# Nanobody design against a transcriptional antiterminator from Gammaproteobacteria

Target sequence: MTSHISCDAHDYFEIVCMRRSLIKVTTYNNQEYKGVPYSIDIIERKERLKIETYKGSESILLIDIIKLEAIGNKVTAHNFCVEW

Starting nanobody (numbered sequentially, not by an antibody scheme): QVQLQESGGGLVQAGGSLRLSCAASGHIRGIKAMGWFRQAPGKEREFVGAIYWDGRLRSYADSVKDRFTISRDNAKNTVYLEMNNLKPEDTAVYYCAATTRRTSFPLTPRDYHYWGQGTQVTVSS

Predicted starting complex, target first:
């Protein structure tokens, strides 16, 4: 099991952080997180998505995420669903 | 040079399903991703979905993400678009497209170099 996701998948996380998009991420155990991402940090040699949710800030391992949805953007092309 | 041939379009009632196919031939070893776009009369060609050639990374426009599924058969060099719960606003010419360039997973037609001739999908109410 690798500690990194593909470069192509990583680009989507970088884009939503830059845009401050409202997103929903789904992890392999079917947990869902909805909020506004703000950074990708390396903590203990693992990449994590930092997201502001209604319950506060969450830190989610990128490798645990199986689906990313960008929603609610006025620019239609900025809204998408990517899965892997 | 890559050739793309779409098939599977047609007339279907709202709520129905349709499966589009896109067979790739020619110099296919260089393909990095294949995608589907659609164009309704008087509108710009818009992104529907894409799949990387390794078959794992898939992306969809928000308007279709819960209804459409893209997949690939590597043995047949064919990409499929399974469309479920079709609506009249899905009516369009659907184009298959391919790119040989590695990109940041483009969502626009400009990022695709090869195009099929299109297949009409008409959804009646």
């Amino acid at each position: 099991m690798t500690s990194h996701i593909s470069c192509d998948a990583h680009d989507y996380f970088e884009i939503v952080c830059m845009r401050r998009s409202l997103i929903k991420v789904t992890t392999y155990n079917n947990q869902e997180y909805k909020g506004v991402p703000y950074s990708i940090d390396i903590i203990e040699r693992k990449e994590r998505l930092k997201i502001e949710t209604y319950k506060g800030s969450e830190s989610i391992l990128l490798i645990d995420i199986i689906k990313l949805e960008a929603i609610g953007n006025k620019v239609t092309a900025h809204n998408f669903c990517v899965e892997w | 040079q890559v050739q793309l041939q779409e098939s599977g379009g047609g007339l279907v009632q709202a709520g129905g399903s349709l499966r589009l196919s896109c067979a790739a031939s020619g110099h296919i070893r260089g393909i990095k991703a294949m995608g589907w776009f659609r164009q309704a009369p008087g509108k710009e060609r818009e992104f529907v979905g894409a799949i990387y050639w390794d078959g794992r990374l898939r992306s969809y426009a928000d308007s279709v993400k819960d209804r459409f599924t893209i997949s690939r058969d590597n043995a047949k060099n064919t990409v499929y678009l399974e469309m479920n719960n079709l609506k009249p606003e899905d009516t369009a010419v659907y184009y298959c497209a391919a790119t040989t360039r590695r990109t940041s997973f483009p969502l626009t037609p400009r990022d695709y170099h090869y195009w099929g001739q299109g297949t009409q999908v008409t959804v009646s109410s």

All structures and binding effects here are model predictions, not experimental findings.

## Round 1

Problem: In the binder's CDR2, Arg58 makes a backbone hydrogen bond and a salt bridge with target Glu83, while Ser59 touches target Val82. Should threonine in place of Arg58, with aspartate in place of Ser59, be considered a predicted gain in binding?

Solution: No, it is predicted to lose binding, and no reliable pose emerges. Trading positive charge for negative near Glu83 may be unfavorable. The starting design remains the parent, the best so far.

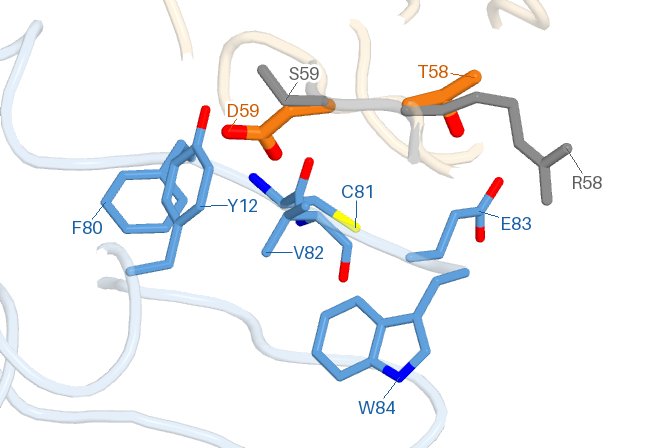
Thr58 and Asp59 overlaid on the parent's pose near target Val82 and Glu83, with old side chains gray, new ones orange and target residues blue. In every panel, a dashed line is a polar contact in that particular model; the text counts only contacts that most of the models share.

## Round 2

Problem: Binder Arg58 pairs with target Glu83, and CDR3's Phe105 rests on the target's helical Tyr12. True or false: tyrosine in place of Arg58, with tryptophan in place of Phe105, would cost predicted binding.

Solution: True, and the pose becomes uncertain. The loss of charge or the bulkier ring could be responsible.

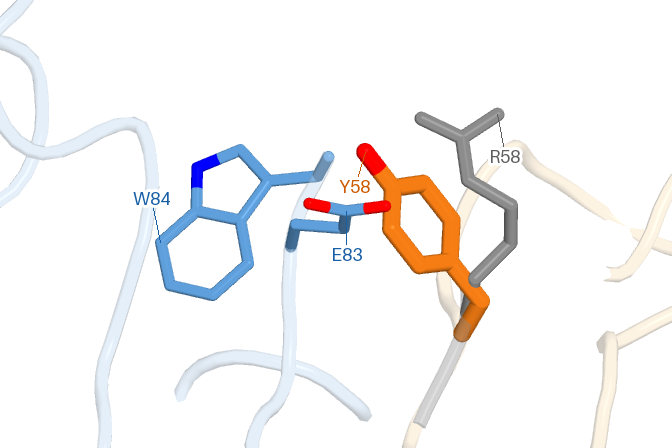
Tyr58 overlaid on the parent's pose near target Glu83 and Trp84.

## Round 3

Problem: CDR2's Leu57 nestles among target Asp8, Ala9, Val82 and Trp84; CDR3's Ser104 touches target Asp11. With tyrosine in place of Leu57 and glycine in place of Ser104, is the binder predicted to become less sticky?

Solution: Yes, less sticky, with no dependable pose. Tyrosine may crowd leucine's niche, or glycine may loosen CDR3.

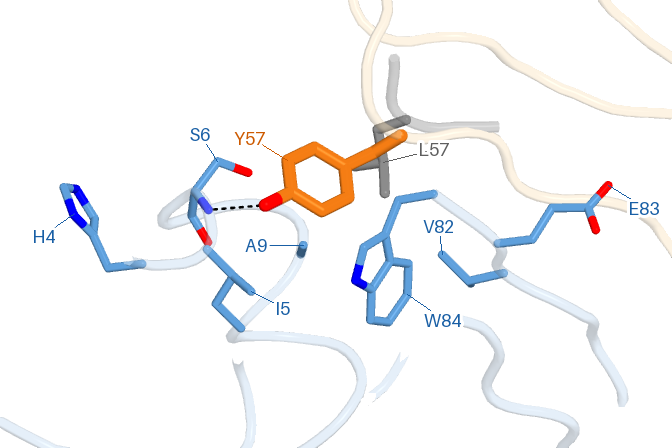
Tyr57 near target Ala9, Val82 and Trp84.

## Round 4

Problem: Binder Leu57 occupies that niche, and CDR3's Arg102 forms a salt bridge with target Asp8. Does tyrosine in place of Leu57, with phenylalanine in place of Arg102, count as a predicted gain?

Solution: No, predicted binding falls and the pose is unresolved. Tyr57 is again suspect, although phenylalanine also removes a complementary charge.

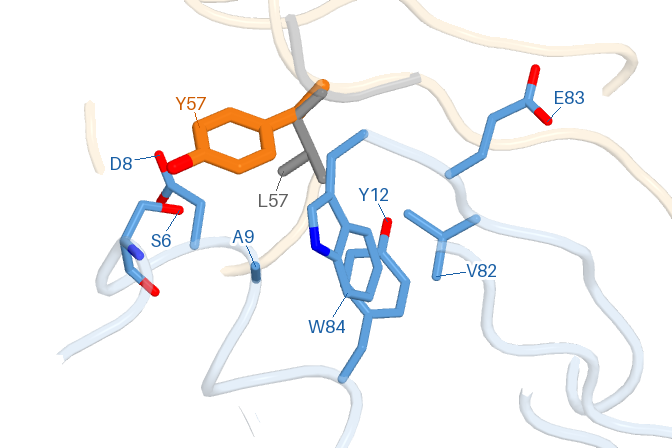
Tyr57 overlaid on the parent's pose near target Asp8, Ala9 and Trp84.

## Round 5

Problem: Binder Arg56, beside the well-packed Leu57, only grazes target Glu83 and Trp84. True or false: tryptophan in place of Arg56, with glutamate in place of Leu57, would cost predicted binding.

Solution: True, and no convincing pose appears. Glutamate probably suits neither the greasy niche nor the neighboring target Asp8.

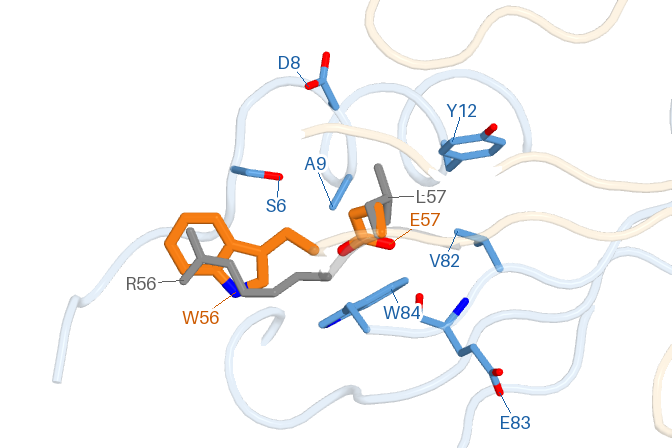
Trp56 and Glu57 overlaid on the parent's pose near target Asp8, Glu83 and Trp84.

## Round 6

Problem: Binder Leu57 and Arg102 both contact target Asp8. With histidine in place of Leu57 and tyrosine in place of Arg102, is the binder predicted to become less sticky?

Solution: Yes, and its placement is uncertain. A polar ring may replace leucine poorly, and tyrosine cannot form arginine's salt bridge.

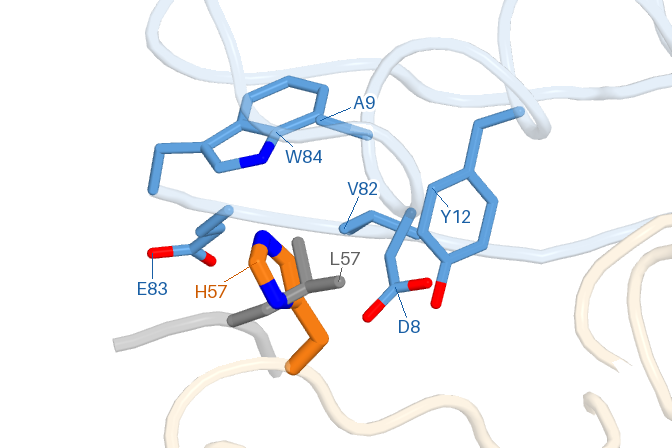
His57 near target Ala9, Val82 and Trp84.

## Round 7

Problem: Binder Ser59 touches target Val82, and Ser104 touches target Asp11. Should histidine in place of both Ser59 and Ser104 be considered a predicted gain?

Solution: Yes, a large one. His59 hydrogen-bonds to target Tyr12 and packs against Tyr12, Phe80 and Val82, while His104 hydrogen-bonds to Asp11. Binder Leu57 loses Val82 and Leu107 loses Phe80. Histidine's longer reach and polar ring plausibly link the target's helix and strand, though the swaps share the credit. This becomes the parent.

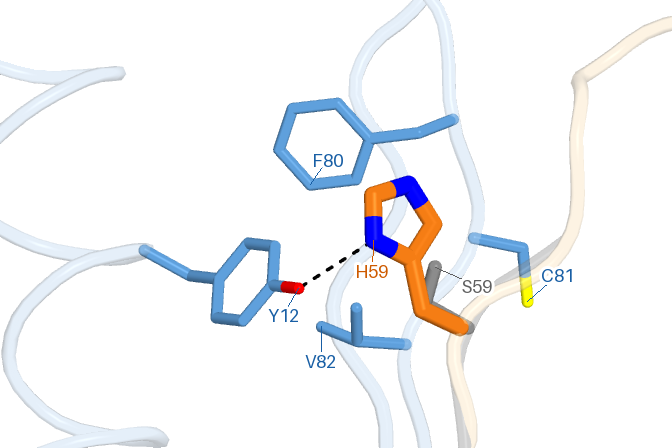
His59 near target Tyr12, Phe80 and Val82.

## Round 8

Problem: Binder Arg56 brushes target Glu83 and Trp84; Leu57 contacts target Asp8, Ala9 and Trp84. True or false: isoleucine in place of Arg56, with phenylalanine in place of Leu57, would cost predicted binding.

Solution: True, a great deal, leaving no reliable pose. Phenylalanine is greasy too, so shape may matter at 57.

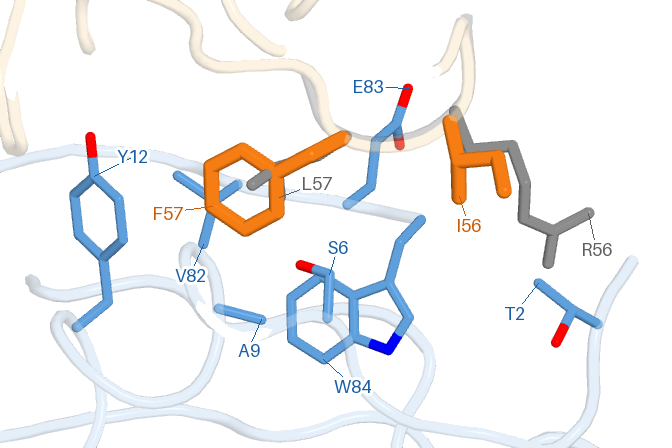
Ile56 and Phe57 near target Ala9, Val82 and Trp84.

## Round 9

Problem: CDR3's Thr103 has no lasting target contact, while Phe105 lies against target Asp11, Tyr12 and Ile15. With valine in place of Thr103 and histidine in place of Phe105, is the binder predicted to become less sticky?

Solution: No, stickier. His105 keeps Tyr12 and Ile15 and trades Asp11 for target Phe80; Val103 stays clear of the target. The smaller ring may fit better, or valine may shape the loop. Both swaps enter the parent.

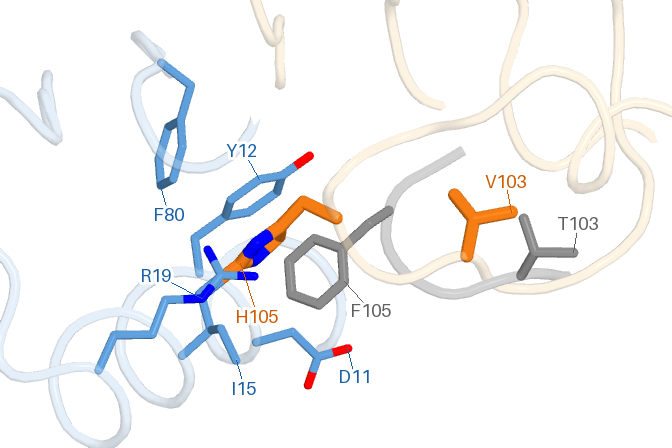
Val103 and His105, with target Tyr12, Ile15 and Phe80.

## Round 10

Problem: Binder Arg56 skims target Glu83 and Trp84, and Leu57 meets target Asp8, Ala9 and Trp84. Does glycine in place of Arg56, with isoleucine in place of Leu57, count as a predicted gain?

Solution: No, it is predicted to lose binding. Ile57 keeps those partners, and Gly56 just grazes Glu83. Binder His104 gains a hydrogen bond to target Asp11, while Arg102 loses one to target Cys7's backbone. These contacts do not clearly explain the decline.

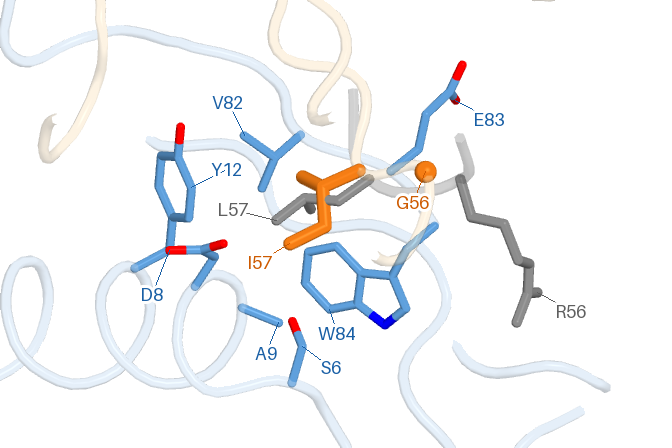
Gly56 and Ile57 near target Asp8, Ala9 and Trp84.

## Round 11

Problem: CDR2's Tyr52 packs against target Asp8 and Tyr12, hydrogen-bonding to the latter; CDR3's Pro106 touches target Ala77. True or false: tryptophan in place of both Tyr52 and Pro106 would cost predicted binding.

Solution: True, heavily. Trp52 hydrogen-bonds to Asp8 but abandons Tyr12, which Trp106 now touches. Binder Leu107 takes over Ala77, and Arg102 loses its bond to target Cys7. Two bulky rings probably disturb the fit around the helix.

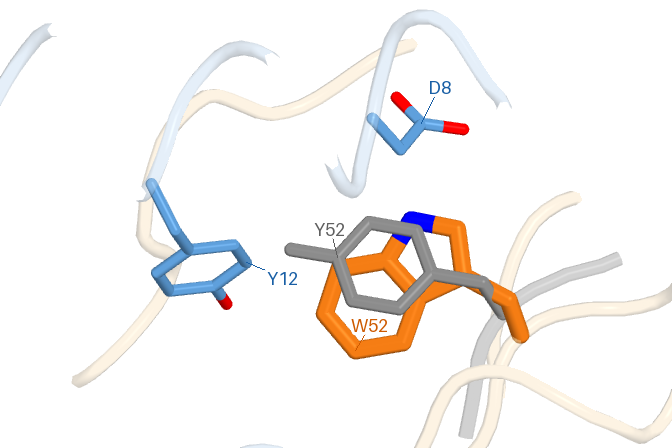
Trp52 with target Asp8 and Tyr12.

## Round 12

Problem: Binder Tyr52 hydrogen-bonds to target Tyr12, and Leu57 lies against target Ala9 and Trp84. With isoleucine in place of Tyr52 and lysine in place of Leu57, is the binder predicted to become less sticky?

Solution: Yes, much less, with no trustworthy pose. Isoleucine cannot make that bond, and lysine's charge probably suits the niche poorly.

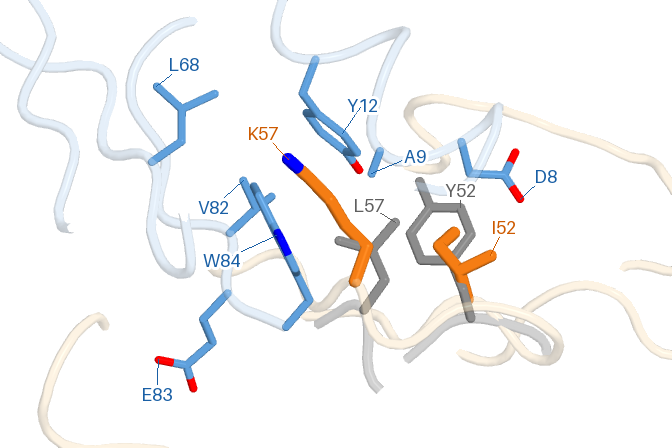
Ile52 and Lys57 overlaid on the parent's pose near target Asp8, Tyr12 and Trp84.

## Round 13

Problem: Binder Tyr52 and Leu57 both touch target Asp8, and Tyr52 bonds to target Tyr12. Should phenylalanine in place of Tyr52, with tyrosine in place of Leu57, be considered a predicted gain?

Solution: No, the predicted loss is large and the pose uncertain. The missing hydroxyl at 52 may matter, but Tyr57 has accompanied losses before.

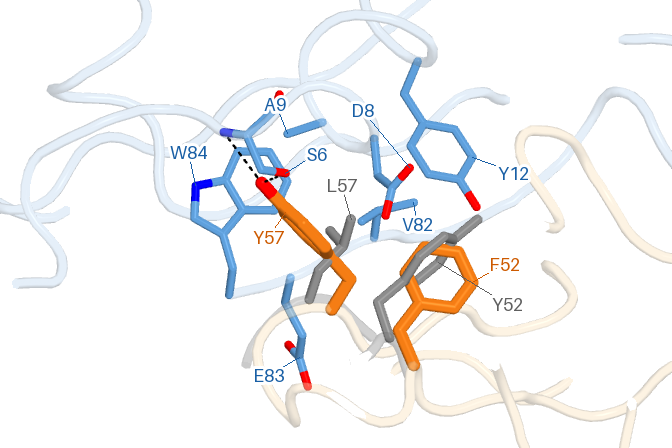
Phe52 and Tyr57 near target Asp8, Tyr12 and Trp84.

## Round 14

Problem: CDR2's Gly55 makes no steady contact, while binder His105 touches target Tyr12, Ile15 and Phe80. True or false: serine in place of Gly55, with leucine in place of His105, would cost predicted binding.

Solution: False; it is predicted to gain. Ser55 hydrogen-bonds to target Asp8, Leu105 keeps Tyr12 and Ile15, and binder Leu57 regains target Val82. Binder Arg102 loses its links to target Cys7 and Asp8. A hydroxyl beside an acid and leucine on a greasy patch could both help. This is the new parent.

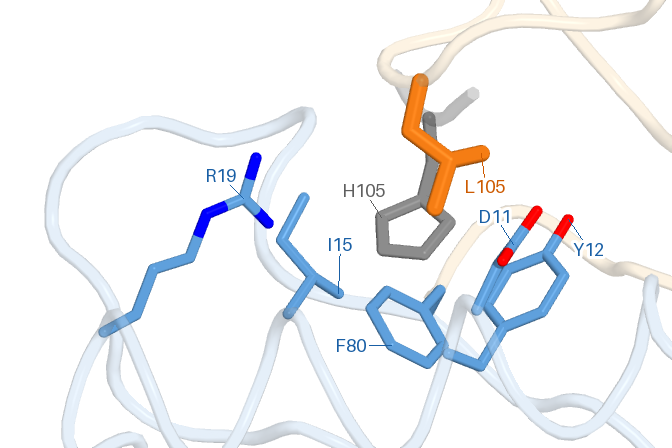
Leu105 near target Tyr12, Ile15 and Phe80.

## Round 15

Problem: Binder Arg56 grazes target Glu83; Leu57 now touches target Asp8, Ala9, Tyr12, Val82 and Trp84. With glycine in place of Arg56 and alanine in place of Leu57, is the binder predicted to become less sticky?

Solution: Yes. Gly56 has no steady contact, and Ala57 reaches only Trp84. Binder Arg58 loses its packing and Tyr60 its hydrogen bond with Glu83, while His59 leaves Val82. Alanine seems too short to fill the niche.

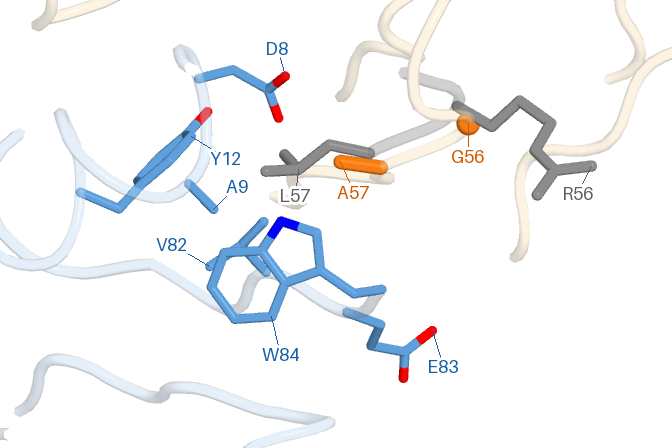
Gly56 and Ala57 near target Val82, Glu83 and Trp84.

## Round 16

Problem: Binder Leu57 fills its niche, and Leu105 covers target Tyr12 and Ile15. Does arginine in place of Leu57, with histidine in place of Leu105, count as a predicted gain?

Solution: No, predicted binding drops sharply and no clear pose remains. An earlier parent accommodated His105, so the long, charged Arg57 is the likelier cause.

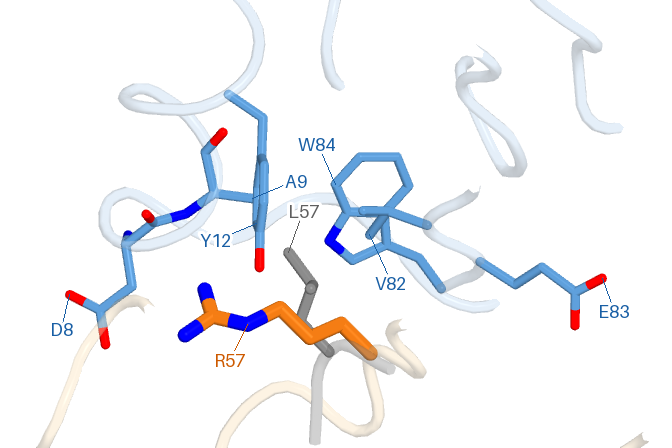
Arg57 near target Asp8, Val82 and Trp84.

## Round 17

Problem: Binder Tyr52 contacts target Asp8 and Tyr12, while His104 now lacks a steady partner. True or false: histidine in place of Tyr52, with proline in place of His104, would cost predicted binding.

Solution: True, although His52 preserves tyrosine's contacts, hydrogen bond included. Binder Pro104 and Leu105 touch target Asp11, and Arg102 regains its Asp8 salt bridge. Binder Leu57 loses Asp8, and Tyr60 its bond to target Glu83. This mixed exchange leaves the cause unclear.

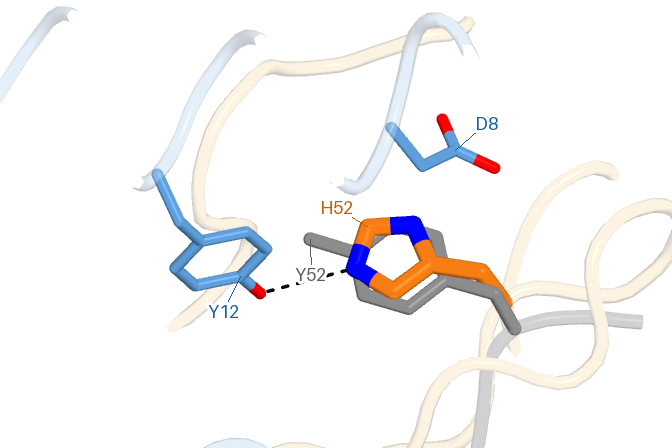
His52 with target Asp8 and Tyr12.

## Round 18

Problem: Binder Leu57 spans the target's helix and strand; CDR3's Thr100 makes no lasting contact. With alanine in place of Leu57 and leucine in place of Thr100, is the binder predicted to become less sticky?

Solution: Yes, far less. Leu100 finds no partner, and Ala57 keeps only target Trp84. Binder Arg58, His59 and Tyr60 lose the same contacts as in round 15, suggesting that Leu57 steadies its neighbors.

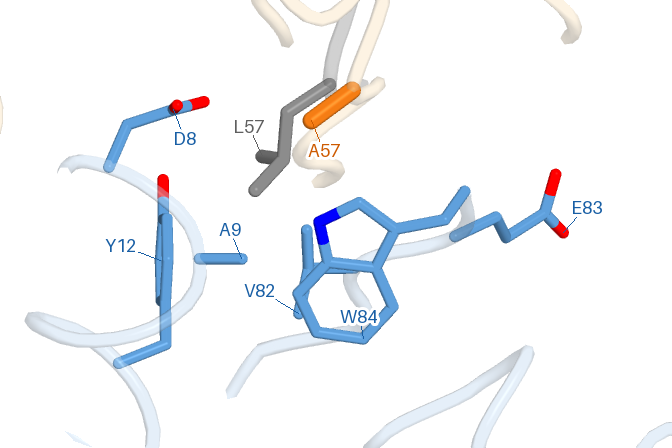
Ala57 near target Ala9, Val82 and Trp84.

## Round 19

Problem: Binder Tyr52 bonds to target Tyr12, and Arg58 packs and pairs backbones with target Glu83. Should isoleucine in place of Tyr52, with phenylalanine in place of Arg58, be considered a predicted gain?

Solution: No, it is predicted to lose binding. Ile52 touches only target Asp8, and Phe58 keeps only the backbone bond. Binder His104 gains a hydrogen bond to target Asp11, while Tyr60 loses its bond to Glu83. Nonpolar side chains apparently serve these polar partners less well.

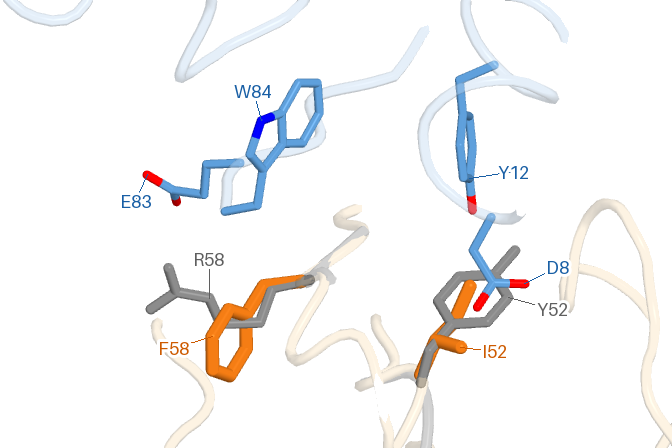
Ile52 and Phe58 near target Asp8, Tyr12 and Glu83.

## What this target wants

The best design comes from round 14 and carries Ser55, His59, Val103, His104 and Leu105. It is predicted to bind far better than the start, with a moderately confident interface.

Final sequence: QVQLQESGGGLVQAGGSLRLSCAASGHIRGIKAMGWFRQAPGKEREFVGAIYWDSRLRHYADSVKDRFTISRDNAKNTVYLEMNNLKPEDTAVYYCAATTRRVHLPLTPRDYHYWGQGTQVTVSS

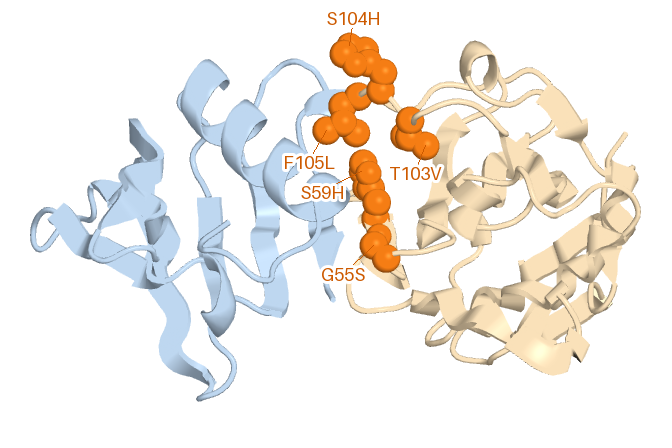
The final complex, target pale blue and binder pale orange, with side chains that differ from the start as orange spheres.

Because swaps came in pairs, individual preferences are inferences. The predictions favor leucine at binder position 57, between the target's helix and its Val82 and Trp84. Every variant with an aromatic, charged, shorter or differently branched residue there fared worse.

Around target Tyr12, they favor hydrogen-bonding rings at binder positions 52 (tyrosine) and 59 (histidine), plus a medium-sized greasy residue at 105 that also covers target Ile15. The helix's acids suit hydrogen-bond donors and positive charge: binder Ser55 meets Asp8, and Arg102 meets Asp11. Binder Val103 and His104 make no steady contact.

Along the target's strands, the predictions favor keeping binder Arg58 and framework Tyr60, whose backbones pair with Glu83 and Cys81. Framework Lys65 and Asp66 add salt bridges to target Glu69 and Lys67, though Asp66 also lies near the like-charged Glu69. Designs are predicted to fare better when they avoid new acids in CDR2, tryptophan around the helix and the removal of arginine from positions 56, 58 and 102.